# Antibody Fv swaps against a bacterial cytidine deaminase

Target, bacterial cytidine deaminase: MDHDTLIEAARRAREHAYAPYSRFKVGAAVVTHDGRVFEGCNVENGSYGLSNCAERTALFTAIAAGCRPGDFAALAVIGDTPGPIAPCGACRQVMVELGGPALPVVLANLAGARQETTAAQLLPGAFRL

Starting Fv, numbered sequentially along each chain: VH: QVQLKQSDAELVKPGASVKISCKASGYDLIRYLMHWVKQKPEQGLDWIGYILPYEGLAKYNEKFKDKVTLTADKSSSTASMHLNSLTSEDSAVYFCKRMYKNNTYWGQGTTLTVSS VL: DILMTQSHKFMSTSVGDRVSITCKASQDVSNYLAWYQQKPGRSPKVLIYSATNRLTGVPDRFTGSGSGTDFTLTISNVQSEDLTDYFCQQDDPFSNTFGVGTKLELK

The predicted pose of the binder on its target:
């Protein structure tokens, strides 16, 4: 799967980030198997437990629009980091839940570095009920 | 219900340019990738590329990158394909298509005839 | 680039027969493969999605099988309306590579 368009969608979404506390902007984009694209950016809160990552914003937007677990074909995440960005643990858990362990994930930076992986590889031994 | 309505057939001279349009109706049209496909008579289907209308982002099959420009107008839910420097090799039926759930919906096709 | 190869451009059959049309991908595409039927002058129609799943409304005589690189569309009890063109397609949201097609003709 060619991820270039998904990474660019994530990069554009990053520009909308609300990150006044960290000043660290993150963008994400997810595509369904039928070619529907959803974007997200991080939205911070002064109470840090209420902050929401870009990855979760994209996935939650997709669910609110009627997508279900199993509908997602790939997720891209981008940030201004020396190497490909690393998602937080909460986002990794949500990726596994909504995207499944085999979900392709591409991690990128603004300089063209990228890493292709899966949700399971990012969170080995993910919590399951 | 997803529907794709394409513009009418075109008869054009070599060297000209043409625009083929595809108007979409149905749920959430601007977030779905819109693909374009070429079919010459008695030949297979040749994938041209796609556009993400929400962002205006397009990707092209390398074979067509210098021939084709894809655009989209969100306000009218219309995707367009611009073909430049037409030759007889561009004579074909052109389709827009998009996936929706488990199906793929196709426009009715636009026949382009390039004749000197 | 992924190539979709249908080894037979033409196949002959009789009404009531069983015929199998093959498609080979140059790389592993998992189950991301669709089968299309196209009648003259018409747009293609999906028969099979995700390699093996019949689209609602497609008759039971159409069966998809395979995964990875080798795929088959089987038509049991061929009907006269089935004597037309069939394409395989890599069914990826960002890349749509088609086979050249197989025309099913009356023997």
């Amino acid at each position: 799967m060619d991820h270039d368009t998904l990474i660019e969608a994530a990069r554009r979404a990053r520009e909308h980030a609300y990150a006044p506390y960290s000043r660290f902007k993150v963008g994400a984009a997810v595509v369904t198997h039928d070619g529907r694209v959803f974007e997200g950016c991080n939205v911070e809160n002064g109470s840090y437990g209420l902050s929401n990552c870009a990855e979760r914003t994209a996935l939650f937007t997709a669910i609110a629009a009627g997508c279900r677990p199993g509908d997602f074909a790939a997720l891209a995440v981008i940030g201004d980091t020396p190497g490909p960005i690393a998602p937080c643990g909460a986002c990794r858990q949500v990726m596994v839940e909504l995207g499944g362990p085999a979900l392709p994930v591409v991690l990128a930076n603004l300089a063209g570095a990228r890493q292709e992986t899966t949700a399971a590889q990012l969170l080995p031994g993910a919590f399951r009920l | 219900q997803v529907q794709l309505k394409q513009s009418d057939a075109e008869l054009v001279k070599p060297g000209a340019s043409v625009k083929i349009s595809c108007k979409a109706s149905g749920y959430d049209l601007i977030r779905y990738l819109m693909h374009w496909v070429k079919q010459k008579p008695e030949q297979g289907l040749d994938w041209i590329g796609y556009i993400l209308p929400y962002e205006g982002l397009a990707k092209y099959n390398e074979k067509f990158k210098d021939k084709v420009t894809l655009t989209a107008d969100k306000s009218s839910s219309t995707a367009s394909m611009h073909l430049n420097s037409l030759t007889s090799e561009d004579s074909a039926v052109y389709f827009c298509k998009r996936m929706y759930k488990n199906n793929t919906y196709w426009g009715q096709g636009t026949t382009l005839t390039v004749s000197s | 680039d992924i190539l979709m190869t249908q080894s037979h451009k033409f196949m002959s059959t009789s009404v009531g027969d069983r015929v199998s049309i093959t498609c080979k991908a140059s790389q592993d595409v998992s189950n991301y493969l669709a089968w299309y039927q196209q009648k003259p002058g018409r747009s293609p129609k999906v028969l099979i999605y995700s390699a093996t799943n019949r689209l609602t409304g497609v008759p039971d005589r159409f069966t998809g099988s395979g995964s990875g690189t080798d795929f088959t569309l089987t038509i049991s009890n061929v009907q006269s309306e089935d004597l037309t063109d069939y394409f395989c397609q890599q069914d990826d949201p960002f890349s749509n590579t088609f086979g050249v097609g197989t025309k099913l003709e009356l023997k």

All structures and effects here were computed by comparing modelled interfaces, and none was measured.

## Trial 1: heavy-chain L57I and Y100N

Heavy-chain L57, in CDR-H2, lay against target helix residues T5, E8, A9 and R12. Heavy-chain Y100, in CDR-H3, only grazed target D34. Relative to the starting design, predicted binding persisted essentially unchanged, and neither swap was kept.

I57 covered the same patch, as suits a similarly sized hydrophobic residue, and N100 remained marginal. Heavy-chain K101 traded its backbone hydrogen bond to target D34 for a salt bridge with target D71, while heavy-chain Y32 lost contact with D34.

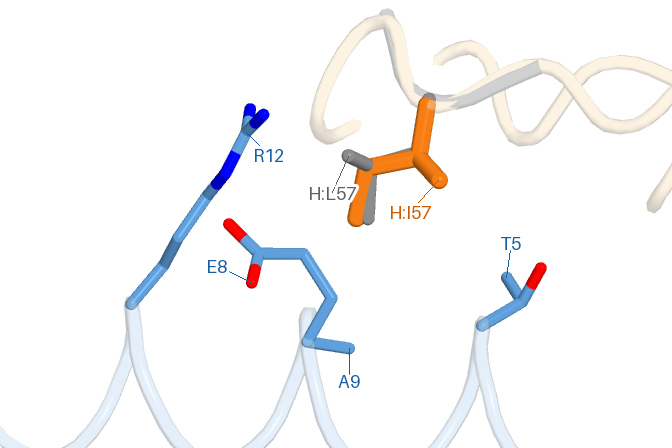
Heavy-chain L57I beside target T5, E8, A9 and R12, with the old side chain gray, the new one orange and target residues blue. In every panel, a dashed line is a polar contact in that particular model; only those that persist from model to model count as bonds in the text.

## Trial 2: heavy-chain L33N

Heavy-chain L33, in CDR-H1, rested on target strand residue G35, and their backbones shared a hydrogen bond. The predicted affinity class for L33N was severely compromised, and the swap was dropped.

The variant could not be placed reliably on the target. Glycine has no side chain, so the leucine may have filled a shallow hollow above it. Asparagine is similar in size, but burying its polar amide there would probably be costly.

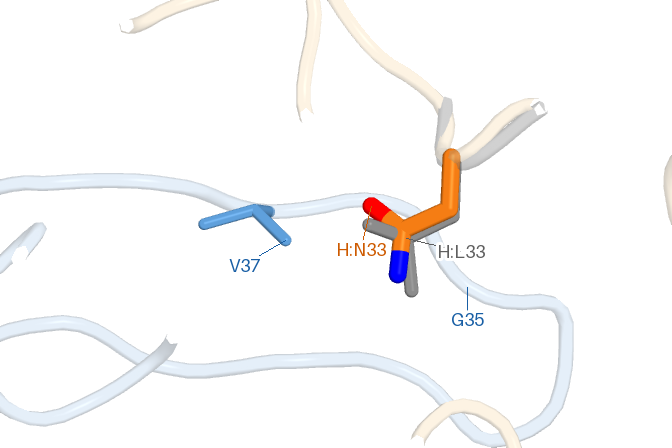
Heavy-chain L33N, overlaid on the earlier design's pose, with target G35 and V37.

## Trial 3: heavy-chain R31Y and light-chain Y32R

Heavy-chain R31, in CDR-H1, touched target F38 and made a backbone-to-backbone hydrogen bond with target V37. Light-chain Y32, in CDR-L1, leaned on target H33. Modelled engagement of the target stayed about level, so the starting design remained the best design so far.

Heavy-chain Y31 kept both contacts and also reached target R36, while light-chain R32 still met H33. Heavy-chain Y32 gained a hydrogen bond to R36 but lost contact with target D34. The pair was probably tolerated because the backbone bond needed no particular side chain, and both arginine and tyrosine can lie flat against a ring.

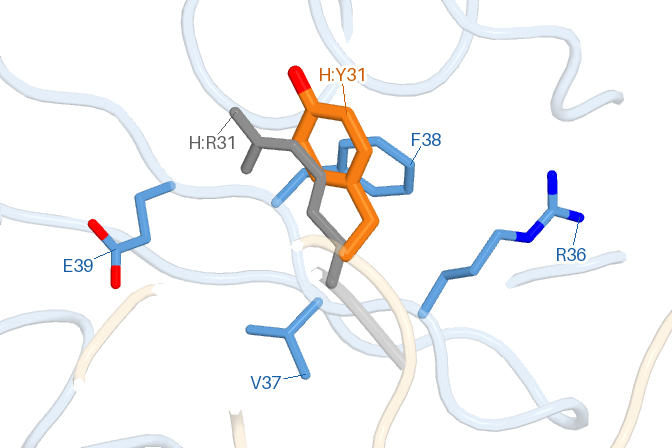
Heavy-chain R31Y with target R36, V37, F38 and E39.

## Trial 4: heavy-chain M99Y and light-chain P93T

Heavy-chain M99, in CDR-H3, sat against target loop residue D34. Light-chain P93, in CDR-L3, touched target V31. Against the best design so far, predicted binding deteriorated sharply, and both swaps were discarded.

No dependable bound arrangement emerged. A rigid ring may have fitted poorly where flexible methionine had been, or losing proline may have loosened CDR-L3. The trial could not separate these possibilities.

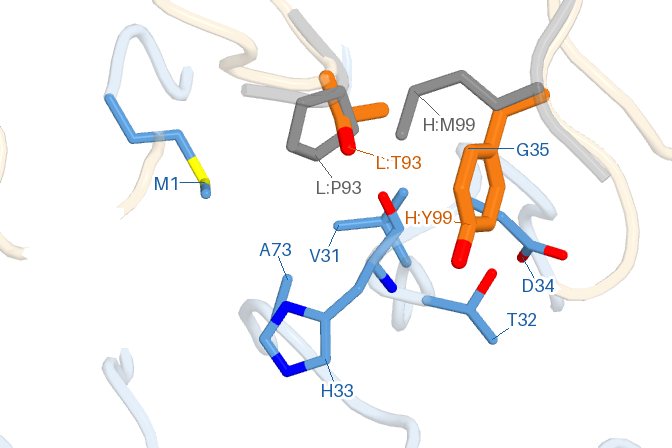
Light-chain P93T and heavy-chain M99Y, overlaid on the earlier design's pose, with target M1, V31, T32, H33, D34, G35 and A73.

## Trial 5: heavy-chain K59H and light-chain F94S

Heavy-chain K59, in CDR-H2, formed salt bridges with target D2 and D4. Light-chain F94, in CDR-L3, nestled among target M1, T5, L6 and V31. Predicted affinity for this pair was heavily compromised, and neither swap was carried forward.

The variant's position on the target was uncertain. Histidine is shorter than lysine and mostly neutral, while serine offers little to a hydrophobic patch. Either change could plausibly have caused the decline.

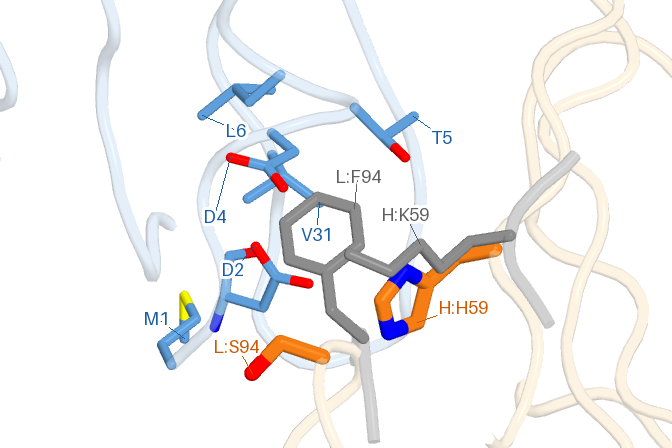
Light-chain F94S and heavy-chain K59H, overlaid on the earlier design's pose, with target M1, D2, D4, T5, L6 and V31.

## Trial 6: heavy-chain Y54K and M99K

Heavy-chain Y54, in CDR-H2, lay against target E39, and heavy-chain M99 against target D34. Predicted engagement of the target intensified, and this variant became the best design so far, carrying both lysines forward.

K54 formed a salt bridge with E39. K99 kept the contact with D34 and added a hydrogen bond to the backbone of target H33. Heavy-chain R31 also gained a salt bridge with E39, while heavy-chain E55 stopped pressing against that like-charged residue.

Both swaps put a flexible, positive side chain beside an acidic target residue, which probably explained the gain. Their separate contributions remained unknown.

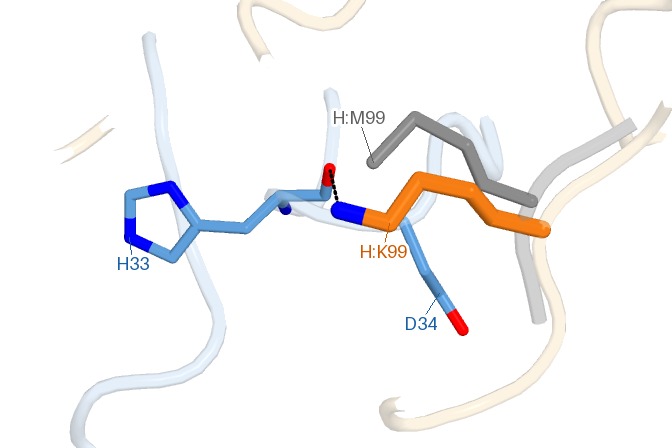
Heavy-chain M99K with target H33 and D34.

## Trial 7: light-chain D92G and P93Y

In the best design so far, light-chain D92 touched target M1, and light-chain P93 touched target M1, V31 and A73. Compared with that design, predicted binding deteriorated steeply, and the pair was rejected.

The modelling gave no trustworthy complex. Adding glycine and removing proline could both have made CDR-L3 more flexible, and tyrosine could have crowded the site. Both variants lacking P93 had fared badly, but each carried a second swap.

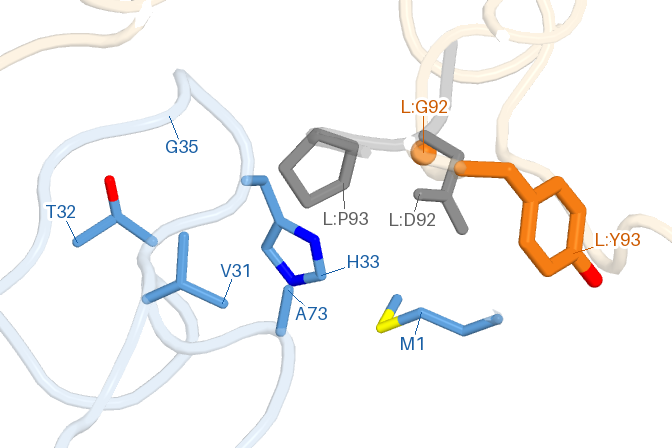
Light-chain P93Y and D92G, overlaid on the earlier design's pose, with target M1, V31, T32, H33, G35 and A73.

## Trial 8: light-chain F94S

Light-chain F94, still seated among target M1, T5, L6 and V31, was now changed alone. The predicted affinity class was severely compromised, and the swap was not kept.

No convincing binding mode was found. The phenyl ring probably anchored the light chain on this largely nonpolar patch, which a small, polar serine could not cover. F94S could therefore have accounted for the loss in trial 5, leaving the effect of heavy-chain K59H unresolved.

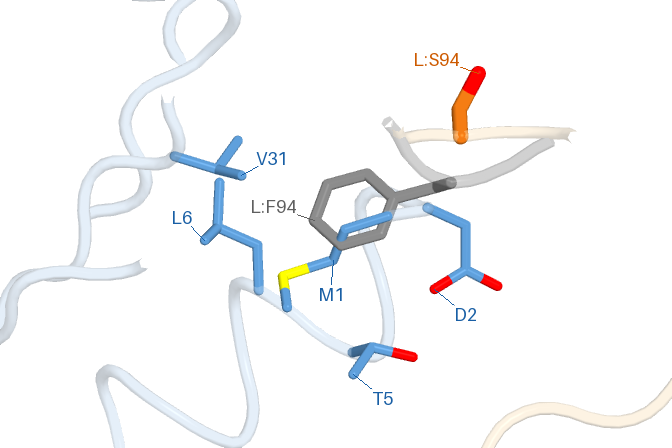
Light-chain F94S with target M1, D2, T5, L6 and V31.

## Trial 9: heavy-chain L33Y

Heavy-chain L33, still resting on target G35 and bonded to its backbone, was replaced with a larger, aromatic residue. Modelled engagement waned markedly, and leucine stayed.

The variant had no well-defined placement. Together with L33N, this suggested a site sensitive to both polarity and size, where a compact hydrocarbon side chain fitted best.

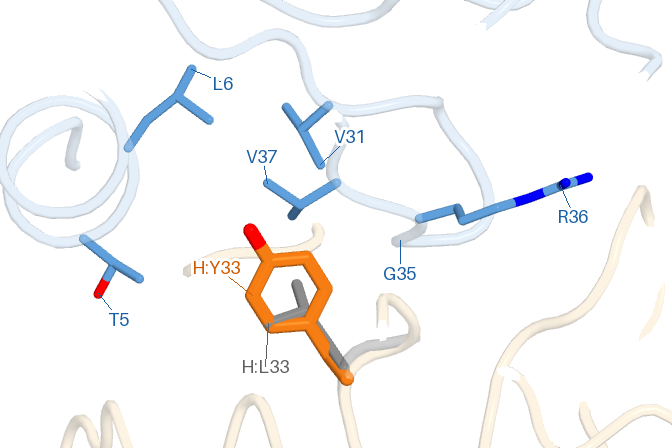
Heavy-chain L33Y, overlaid on the earlier design's pose, with target T5, L6, V31, G35, R36 and V37.

## Trial 10: heavy-chain D28N

Heavy-chain D28, in CDR-H1, made a salt bridge with target R36. Relative to the best design so far, predicted binding was about the same, and the swap was not adopted.

The neutral N28 held no lasting contact with the target. The salt bridge thus appeared to contribute little, perhaps because water competes well for exposed charges.

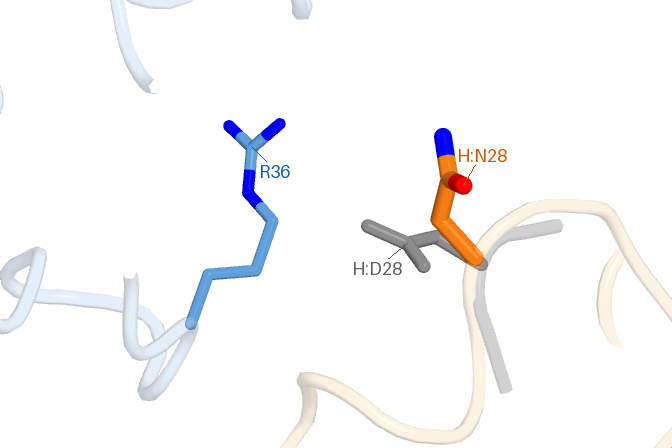
Heavy-chain D28N with target R36.

## Trial 11: heavy-chain L33Y and K101E

Heavy-chain L33 sat on target G35, and heavy-chain K101, in CDR-H3, made a backbone hydrogen bond to target D34. Predicted affinity for the pair was greatly compromised, and both swaps were set aside.

No reliable complex was obtained. Glutamate near D34 might have been repelled, but L33Y alone had already caused a large decline, so no separate cost could be assigned to K101E.

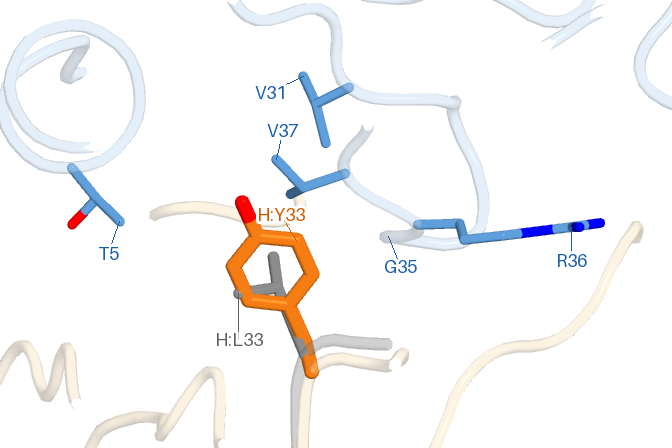
Heavy-chain L33Y, overlaid on the earlier design's pose, with target T5, V31, G35, R36 and V37.

## Trial 12: heavy-chain L33W and light-chain F94Y

Heavy-chain L33 covered target G35, and light-chain F94 met target M1, T5, L6 and V31. Predicted engagement by this variant fell far below that of the best design so far, and neither swap was retained.

Its bound orientation was unresolved. Tryptophan may have been too bulky at position 33, as tyrosine seemed to be, while Y94 would have brought a hydroxyl to a nonpolar patch. Neither swap was isolated.

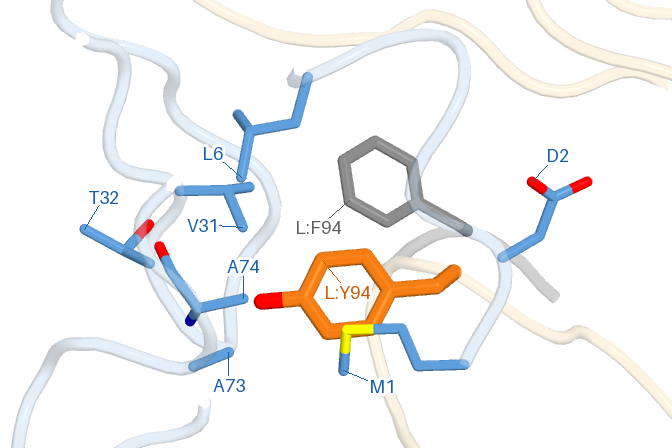
Light-chain F94Y, overlaid on the earlier design's pose, with target M1, D2, L6, V31, T32, A73 and A74.

## Trial 13: heavy-chain L29T

Heavy-chain L29, in CDR-H1, had no persistent contact with the target. With L29T, predicted binding improved, and the variant became the best design so far, keeping heavy-chain K54 and K99.

T29 made no stable target contact either. The only contact gained was a hydrogen bond between light-chain Y32 and target H33, so the contacts did not readily explain the result. Position 29 often points into the antibody and supports CDR-H1, and a smaller residue may have let that loop settle differently.

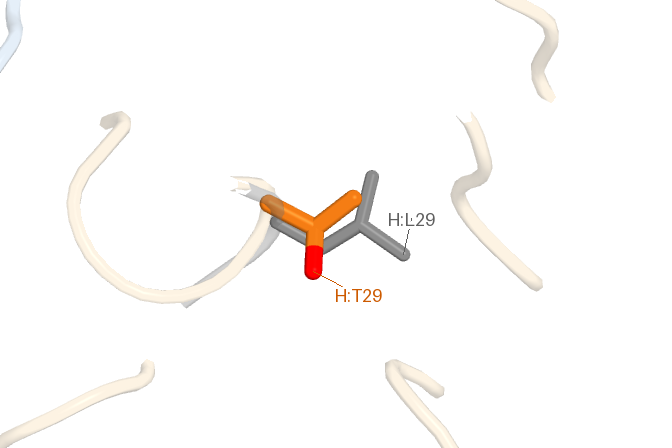
Heavy-chain L29T, with no target residue close enough to be drawn.

## Trial 14: heavy-chain L52F

Heavy-chain L52, in CDR-H2, lay against target V37. The predicted affinity class for L52F was essentially unaltered, and the swap was not carried forward.

F52 kept that contact and extended to target A9 and E39, while heavy-chain L33 also came to touch V37. The site seemed to have room for a larger hydrophobic residue without rewarding it.

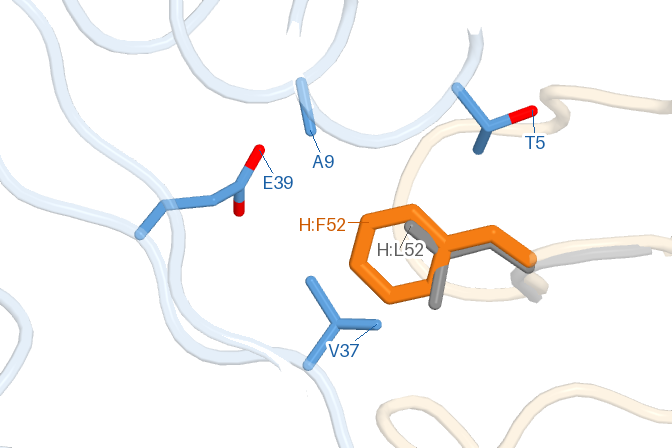
Heavy-chain L52F with target T5, A9, V37 and E39.

## Trial 15: heavy-chain L33Y

Heavy-chain L33, still on target G35, was swapped for tyrosine in the design that now carried heavy-chain T29. Modelled engagement waned sharply, and the swap was rejected.

This time a pose was obtained. Y33 kept the backbone bond to G35, touched target T5, V31, G35 and V37, and hydrogen-bonded to T5. Light-chain Y32 lost target M1, and light-chain P93 exchanged target M1 and H33 for A73. Light-chain F94 added target H3 and A74.

The ring may have wedged into the interface and displaced the light chain. Its wider contacts did not amount to a better predicted fit.

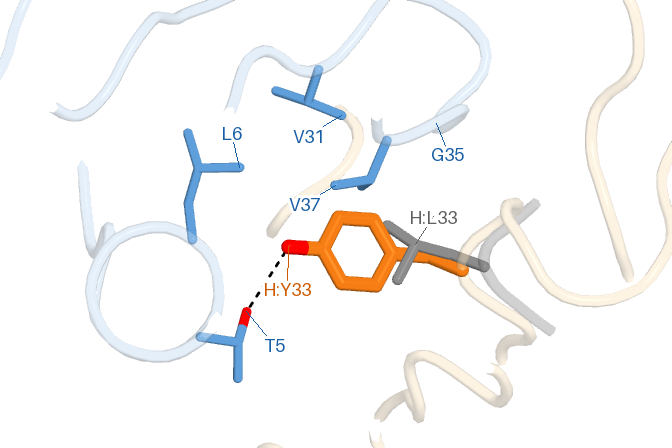
Heavy-chain L33Y with target T5, L6, V31, G35 and V37.

## The resulting design

The best design overall came from trial 13 and carried heavy-chain L29T, Y54K and M99K. It had a confidently modelled interface and was predicted to bind far better than the start.

Final Fv: VH: QVQLKQSDAELVKPGASVKISCKASGYDTIRYLMHWVKQKPEQGLDWIGYILPKEGLAKYNEKFKDKVTLTADKSSSTASMHLNSLTSEDSAVYFCKRKYKNNTYWGQGTTLTVSS VL: DILMTQSHKFMSTSVGDRVSITCKASQDVSNYLAWYQQKPGRSPKVLIYSATNRLTGVPDRFTGSGSGTDFTLTISNVQSEDLTDYFCQQDDPFSNTFGVGTKLELK

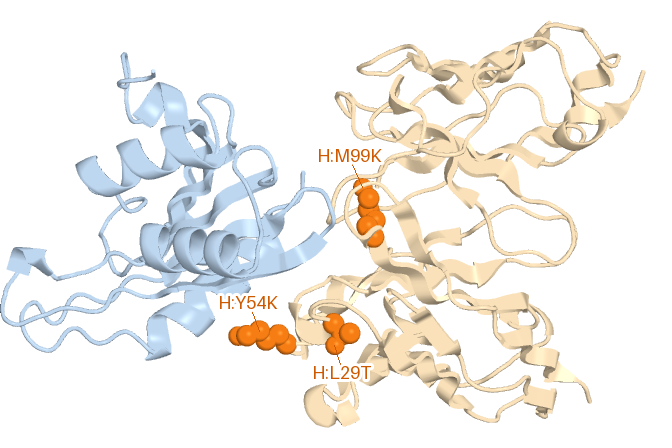
The whole final complex, with the target pale blue, the binder pale orange and side chains that differ from the start as orange spheres.

## What this target wants from a binder

The predictions favored keeping heavy-chain L33, compact and nonpolar, over target G35, and light-chain F94, large and hydrophobic, among target M1, T5, L6 and V31. Backbone hydrogen bonds from heavy-chain residues 31 and 33 tied CDR-H1 to the target strand at V37 and G35.

They also favored lysines at heavy-chain 54 and 99, tested together, facing target E39 and D34, and threonine at heavy-chain 29, which probably acted indirectly. Heavy-chain K59 beside target D2 and D4, and light-chain D92 and P93 beside target M1, seemed prudent to keep, although none was changed alone.

Heavy-chain 52 and 57 accepted the hydrophobic alternatives tried, and the charge at heavy-chain 28 appeared dispensable. The predictions argued most clearly against polar or bulky aromatic residues at heavy-chain 33, a small polar residue at light-chain 94, and treating extra contacts as evidence of tighter binding.